Interviewer: What surface does this nanobody cover?

Designer: Mostly strands, with adjoining loops, on a DUF1573 domain-containing protein from Alistipes. The patch mixes hydrophobic and charged side chains. Every structure and binding outcome here is a computer prediction, not a measurement.

Interviewer: The target sequence is: MHGSTDTLRFGRLGSGEIAVLRFQLENTSAKPLVILSTQRSCGCISLDHDAQPLAPGQARTLEMTFDSRGEYGWQLKRMDLILSGARKPLRIFVEADIE

The starting nanobody, numbered sequentially rather than by an antibody scheme, is: EVQLLESGGGEVQPGGSLRLSCAASGFTFSDSFLSWYRQAPGKQREWVSTIAPNDLTRYAESVKGRFTISRDNAKNTLYLQMSSLRAEDTAVYYCATAEDPSSVEGEESWDYWGQGTLVTVKP

Predicted complex (target, then binder):
């Protein structure tokens, strides 16, 4: 199973800015892949997903949103995707510098 | 029970080097943010450096290029390699940890602190 990177880097954001980064989730397994749930370290990040299975060999573009309201300085947050057929979550780090 | 135990402090001449260690237990070390702070006599505790769970690092401007933070997840140990030491580096050095600090530079963001180790840079 493969995301585009371990870390989505939002870079420098103004305080109160809401930013979106896109990345690809690729199913490199032989079975359909479903995002069963997500767990996040902060309500400041969100990921839109649905329960549609991702067929073997297919990829899907997902959007990660960072809401910087109430955040300042260097931020590193975690989003865990619980995937069907996987023993461990897919962990995505989200990094930003909020000014 | 979370424990953080600093060691490696001592007296050193200007320009010298020291390596501080922070032995950790009672939490998932590899998933945690880890930091070093220091406090000189009569001054506020100041942020020195932080290492994130994905090994990204940040440093206070006063120590960039001289200090290196690192971690050994197999030994549950945080390190601070200090070189080119100056008199203004004299302080008690503390390690700290948090699972999800609100700001990695803010003192109130850290859940647990060590007791400190003294570094003295002699004139």
């Amino acid at each position: 199973m493969h995301g585009s990177t371990d870390t989505l880097r939002f870079g420098r954001l103004g305080s109160g800015e809401i930013a979106v980064l896109r990345f690809q989730l690729e199913n490199t397994s032989a079975k359909p892949l479903v995002i069963l749930s997500t767990q996040r370290s902060c309500g400041c990040i969100s990921l839109d997903h649905d329960a549609q299975p991702l067929a073997p060999g297919q990829a899907r573009t997902l959007e990660m949103t960072f809401d910087s309201r109430g955040e300042y300085g260097w931020q590193l947050k975690r989003m865990d995707l619980i995937l069907s057929g996987a023993r461990k979550p897919l962990r995505i780090f989200v990094e930003a510098d909020i000014e | 029970e979370v424990q953080l135990l600093e060691s490696g402090g001592g007296e050193v001449q200007p320009g010298g080097s020291l390596r501080l260690s922070c032995a950790a237990s009672g939490f998932t070390f590899s998933d945690s943010f880890l930091s070093w702070y220091r406090q000189a006599p009569g001054k506020q505790r100041e942020w020195v450096s932080t290492i994130a769970p994905n090994d990204l690092t940040r440093y206070a401007e006063s120590v960039k290029g001289r200090f290196t933070i690192s971690r050994d997840n197999a030994k549950n140990t945080l390190y601070l390699q200090m070189s080119s030491l100056r008199a203004e580096d004299t302080a008690v050095y503390y390690c700290a940890t948090a699972e999800d600090p609100s700001s990695v530079e803010g003192e109130e963001s850290w859940d647990y602190w060590g007791q400190g180790t003294l570094v003295t840079v002699k004139p």

How do they meet?

Designer: Through the binder's three variable loops. CDR1 reaches the target's Leu76, Arg78 and Arg91, CDR2 its Thr7, Trp74, Phe93, Glu95 and Asp97, and CDR3 its Ser41, Trp74 and Arg78.

Interviewer: The first round combines N54I, T57L and R58E in CDR2. What happens?

Designer: It scores below the start, which remains the running best. Originally, Asn54 hydrogen-bonds to target Thr7, Thr57 grazes target Trp74, and Arg58 forms salt bridges with target Glu95 and Asp97. The variant has no reliable pose. Those acids might repel Glu58, but no mutation is isolated.

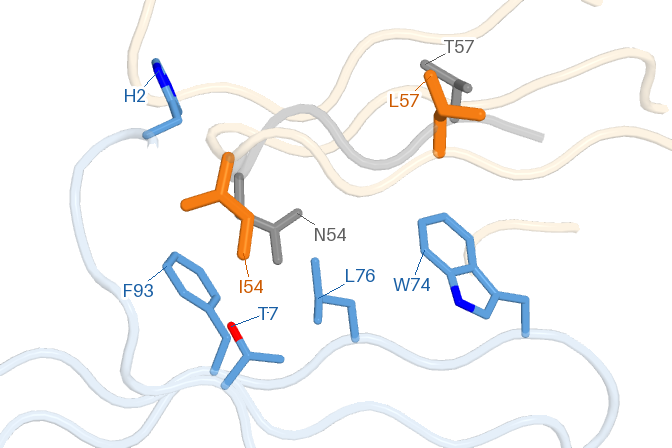
N54I and T57L near target Thr7, Trp74 and Phe93, with old side chains gray, new ones orange and target residues blue. Dashes in these pictures mark polar contacts in a single prediction; the description keeps to bonds found in a majority of the models.

Interviewer: And D100Q, in CDR3?

Designer: Predicted binding is about the same. Glutamine gives up aspartate's salt bridge to target Arg78 but hydrogen-bonds to the target's Ser41 and Leu76 backbone, perhaps an even trade.

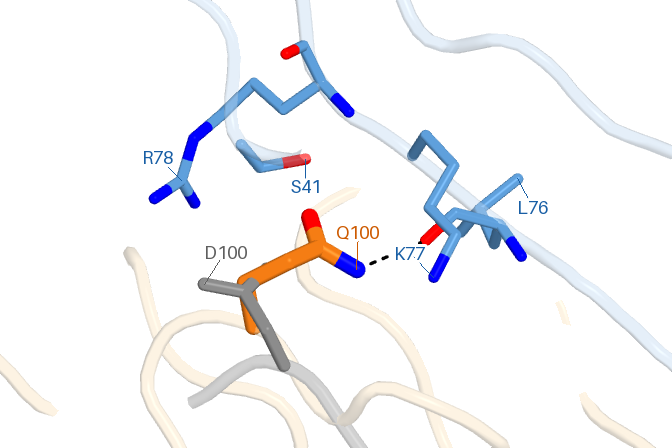
D100Q with target Ser41, Leu76, Lys77 and Arg78.

Interviewer: What about R58T alone?

Designer: It is predicted to bind more weakly. Arginine lies against target Trp74 while reaching the acidic pair. The new pose is uncertain, but short, neutral threonine probably cannot do both jobs.

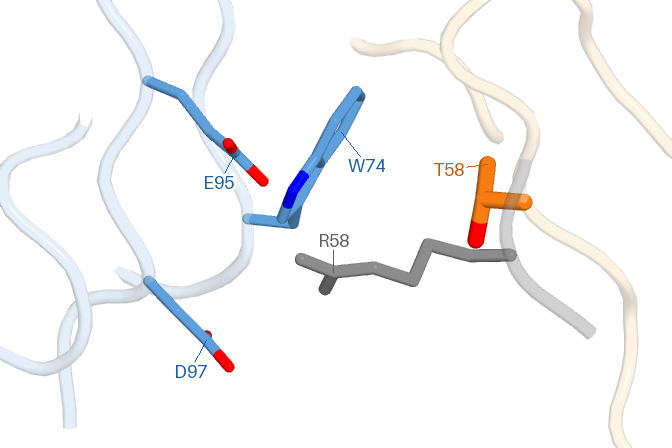
R58T with target Trp74, Glu95 and Asp97.

Interviewer: How does S102E in CDR3 fare?

Designer: It scores level with the start. Serine only brushes target Glu71 and Gln75. Glutamate hydrogen-bonds to target Lys77 through its own backbone, which needs no added charge.

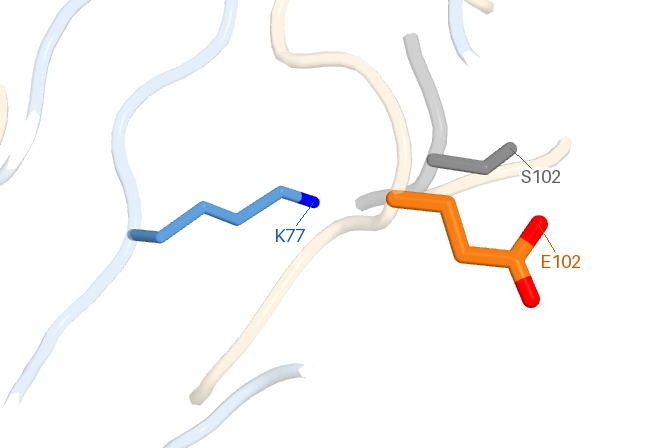
S102E beside target Lys77.

Interviewer: And L56I in CDR2?

Designer: Predicted binding hardly moves, so the start stays. Isoleucine loses leucine's contact with target Glu95 but keeps the hydrophobic one with Trp74.

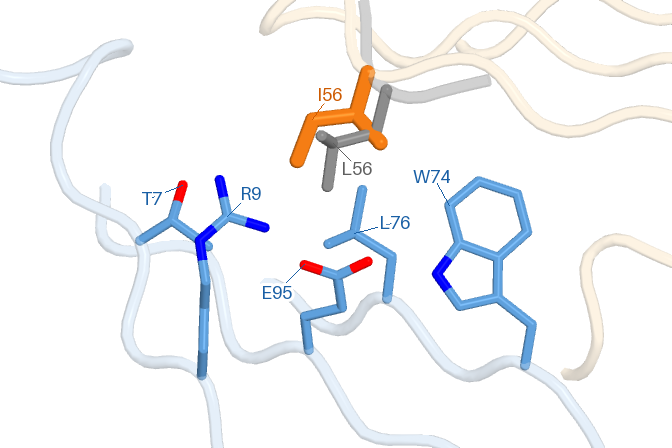
L56I with target Trp74, Leu76 and Glu95.

Interviewer: What does G106R do in CDR3?

Designer: It scores above the start and becomes the running best. Neither glycine nor arginine touches the target steadily, though binder Asp100 switches its salt bridge from target Arg78 to Lys77. Replacing glycine may restrict the loop, but the contacts don't explain the gain.

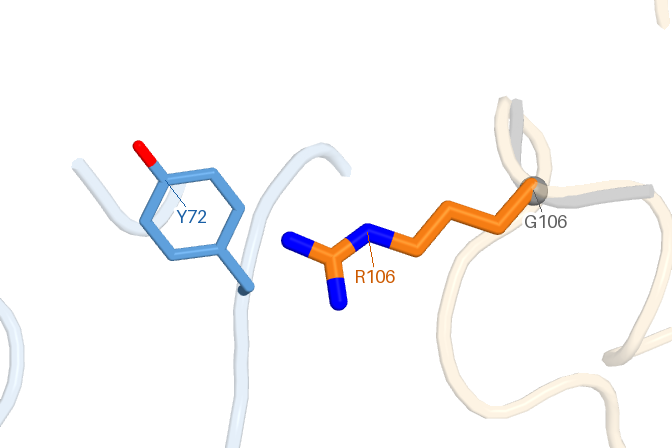
G106R near target Tyr72.

Interviewer: With Arg106 in place, what about E99K in CDR3?

Designer: Expected binding is essentially unchanged. Either residue hydrogen-bonds to target Arg78 through its backbone. Binder Asp31 and Asp100 gain salt bridges to that arginine, possibly offsetting the charge reversal.

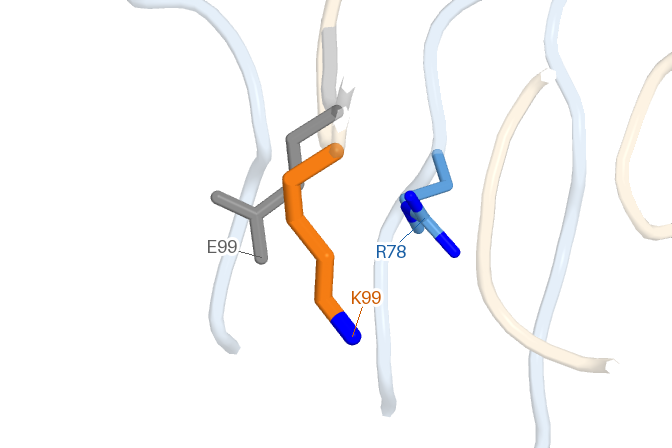
E99K beside target Arg78.

Interviewer: And R58N?

Designer: That is expected to be a weaker binder. Asparagine still touches target Trp74, but the salt bridges to Glu95 and Asp97 vanish, suggesting that charge and reach matter here.

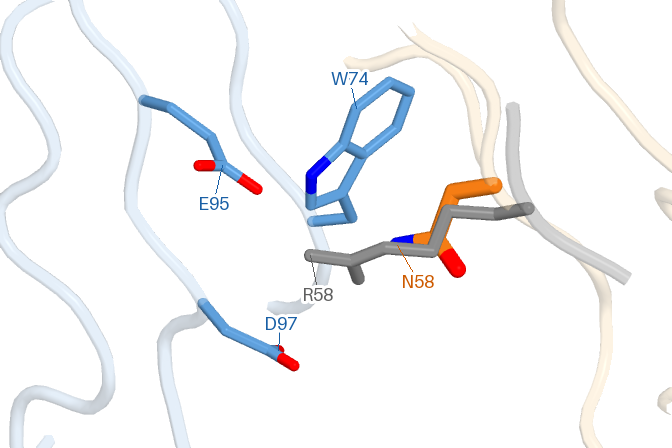
R58N with target Trp74, Glu95 and Asp97.

Interviewer: What comes of D100N?

Designer: It scores about even with the running best. Contact with target Ser41 remains, and a hydrogen bond to Arg78 replaces the salt bridge to Lys77. As with glutamine, a neutral polar group seems sufficient.

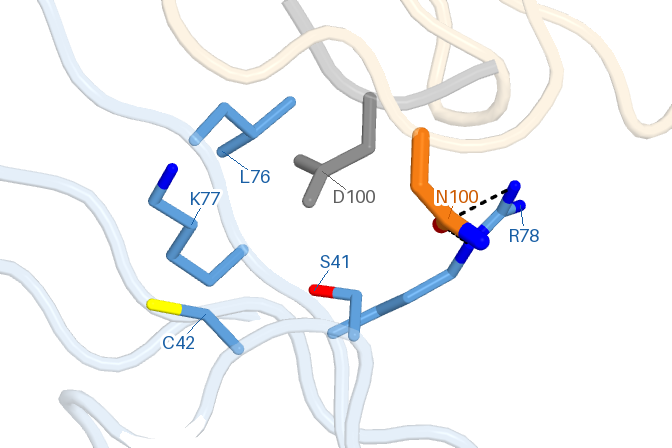
D100N with target Ser41, Lys77 and Arg78.

Interviewer: How about N54P, L56G and R58I together?

Designer: Predicted binding is far weaker, and no dependable pose emerges. The replaced CDR2 side chains touched target Thr7, Trp74, Leu76, Phe93 and the acidic pair. Proline and glycine could also reshape the loop, so the loss can't be assigned to one mutation.

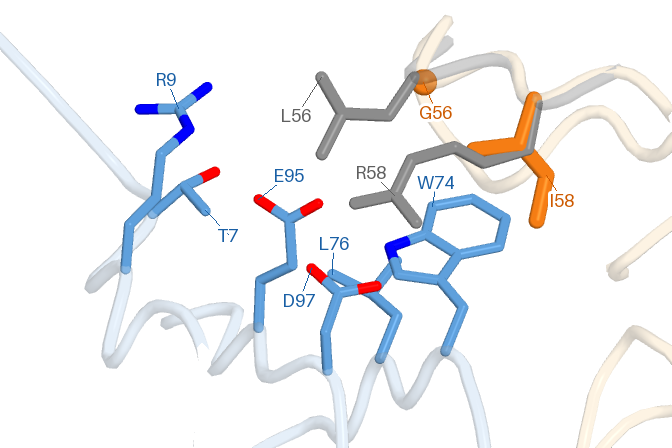
R58I and L56G, laid onto the earlier design's pose, near target Trp74, Glu95 and Asp97.

Interviewer: And V104L, in CDR3?

Designer: It is predicted to bind far more tightly, and joins Arg106 in the running best. Valine touched only target Trp74. Leucine also reaches Leu76 and makes a backbone-to-backbone hydrogen bond with Trp74. Its extra length plausibly fills this hydrophobic patch and lets the main chains pair.

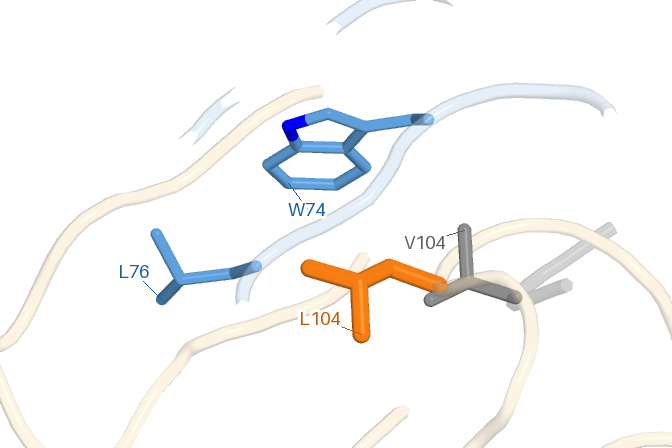
V104L with target Trp74 and Leu76.

Interviewer: What does D31E do in CDR1?

Designer: Predicted binding stays much the same. The backbone hydrogen bond to target Arg78 survives, while the salt bridge to Arg91 goes. A new hydrogen bond from binder Ser103 to the target's Trp74 backbone may compensate.

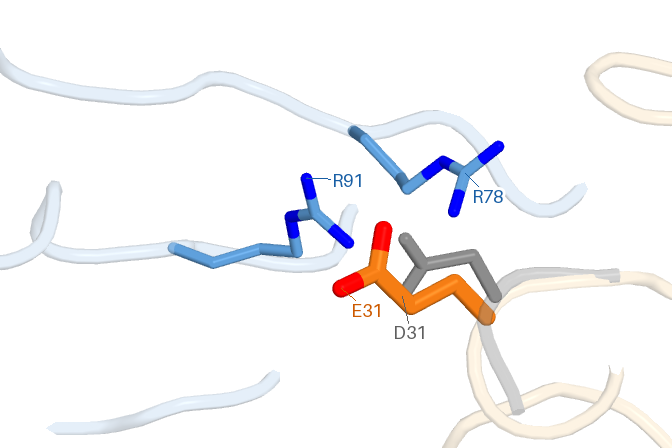
D31E with target Arg78 and Arg91.

Interviewer: And L56I on this background?

Designer: It scores level and isn't kept. Leucine rests against target Trp74, Leu76 and Glu95, whereas isoleucine only skims them, so close packing here seems dispensable.

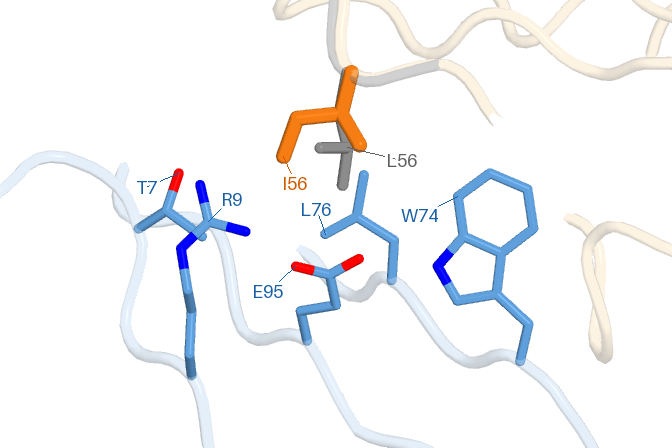
L56I near target Thr7, Arg9, Trp74, Leu76 and Glu95.

Interviewer: This round puts F33M in CDR1 with T50V and R58H in CDR2. The result?

Designer: It scores far below the running best. Met33 still meets target Leu76, and Val50 and His58 still meet target Trp74. But the bridges to the acidic pair disappear, as do backbone hydrogen bonds from binder Asp31 and Glu99 to target Arg78. Losing Arg58 probably contributes, though the other mutations may too.

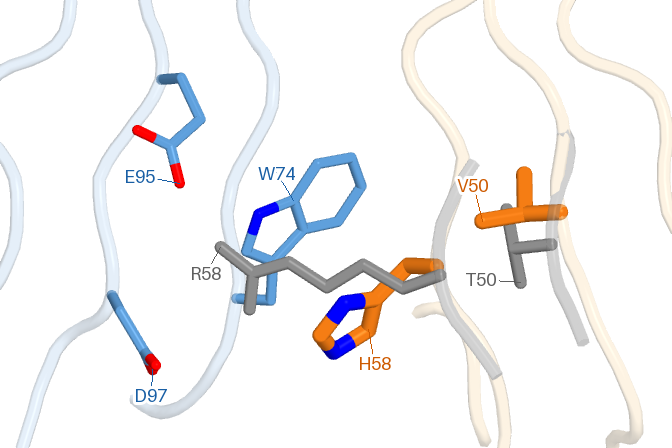
R58H and T50V with target Trp74, Glu95 and Asp97.

Interviewer: What about L104T?

Designer: It is expected to be a far weaker binder. Threonine still touches target Trp74 but loses the backbone pairing and the Leu76 contact. Like valine, it is short and branches near the backbone, apparently a poor shape here.

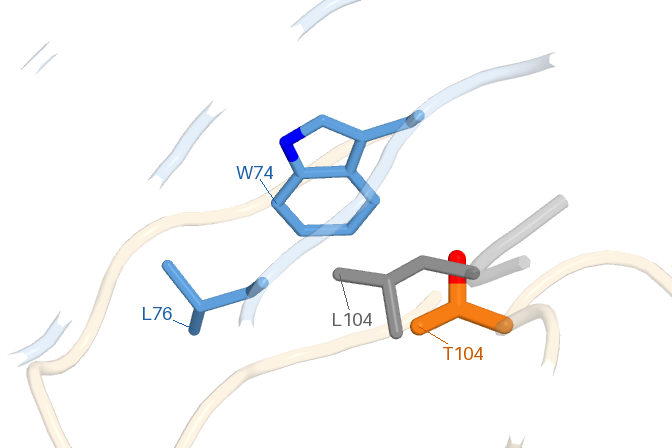
L104T with target Trp74 and Leu76.

Interviewer: And L56I together with E99Y and E105D in CDR3?

Designer: Predicted binding is stronger, and all three enter the running best. Tyr99 keeps the backbone bond to target Arg78 and now lies against that residue, as aromatic rings often do with arginine. Asp105 adds a hydrogen bond to the target's Trp74 backbone, while Ile56 loses target Glu95. L56I alone was neutral, which hints at the CDR3 pair, but neither is tested separately.

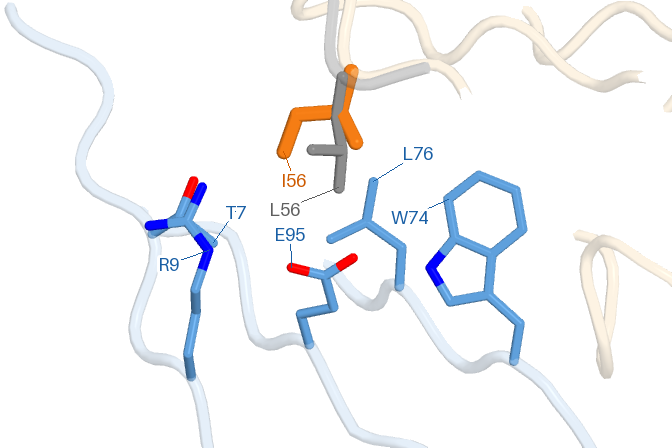
L56I beside target Trp74, Leu76 and Glu95.

Interviewer: How does P101S in CDR3 fare?

Designer: It is predicted to bind more weakly. Proline scarcely meets target Lys77, and serine gains a backbone hydrogen bond to it. Yet binder Asp31 loses its salt bridge to target Arg78, and Asp105 its bond to the target's Trp74 backbone. Proline's rigidity may hold the loop in a useful shape.

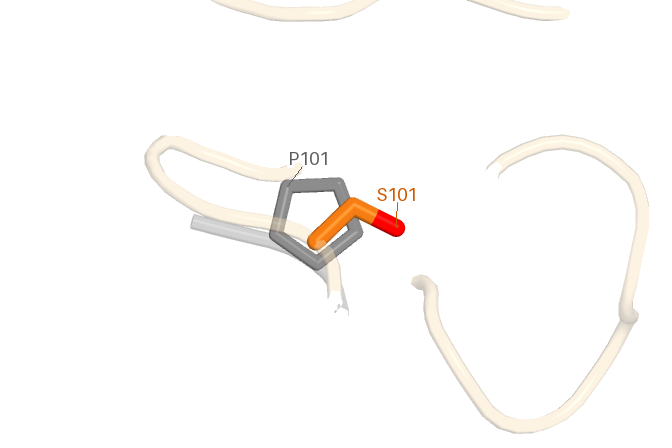
P101S, with no target residue close enough to be drawn.

Interviewer: What about R58M, S102H and R106L?

Designer: Together they score far below the running best. Beforehand, Arg58 bridges the acidic pair, Ser102's backbone bonds to target Gln75 and Lys77, and Arg106 rests on target Tyr72. The variant can't be placed reliably. Methionine's lack of charge is one plausible cause among several.

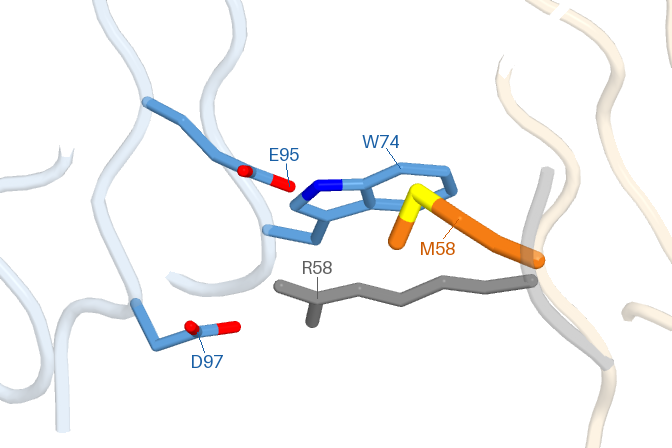
R58M, laid onto the earlier design's pose, with target Trp74, Glu95 and Asp97.

Interviewer: And L104F?

Designer: Predicted binding is far weaker. Phenylalanine touches target Trp74, Gln75 and Leu76 but loses the backbone pairing, and the binder's Thr50 and framework Trp47 lose contact with Trp74. The ring is probably too bulky.

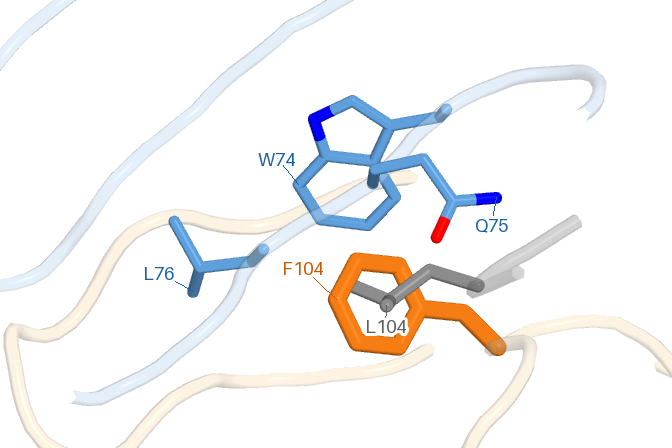
L104F with target Trp74, Gln75 and Leu76.

Interviewer: Which design comes out best overall?

Designer: The one carrying L56I, E99Y, V104L, E105D and G106R. It is predicted to bind far more tightly than the start, with a confidently modelled interface: EVQLLESGGGEVQPGGSLRLSCAASGFTFSDSFLSWYRQAPGKQREWVSTIAPNDITRYAESVKGRFTISRDNAKNTLYLQMSSLRAEDTAVYYCATAYDPSSLDREESWDYWGQGTLVTVKP

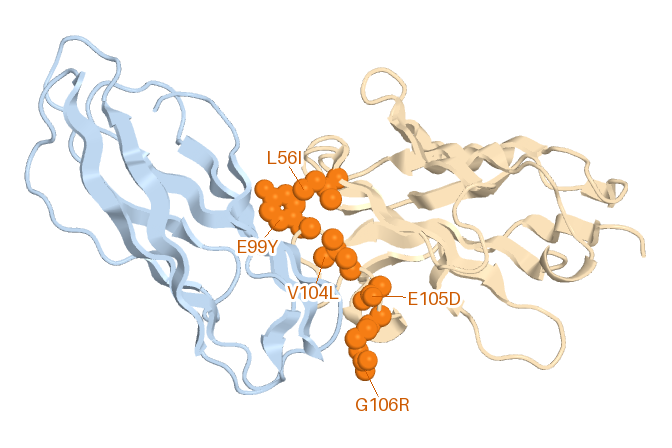
The final complex, with the target pale blue, the binder pale orange and side chains that differ from the start as orange spheres.

Interviewer: So what does this target want from a binder?

Designer: The predictions favor surrounding its Trp74 and Leu76, here with binder Phe33, Trp47, Thr50, Ile56 and especially Leu104, which combines hydrophobic fit with backbone pairing. They also favor long, positive Arg58 facing target Glu95 and Asp97: every variant replacing it scores lower.

In CDR3, they favor rigid Pro101, arginine over glycine at 106, and Tyr99 with Asp105, though that pair is supported only in combination. Binder positions 31, 56, 100 and 102 tolerate the single mutations tried. What they disfavor is removing the charge at 58, loosening the loop at 101, or putting a shorter side chain or a bulky ring at 104.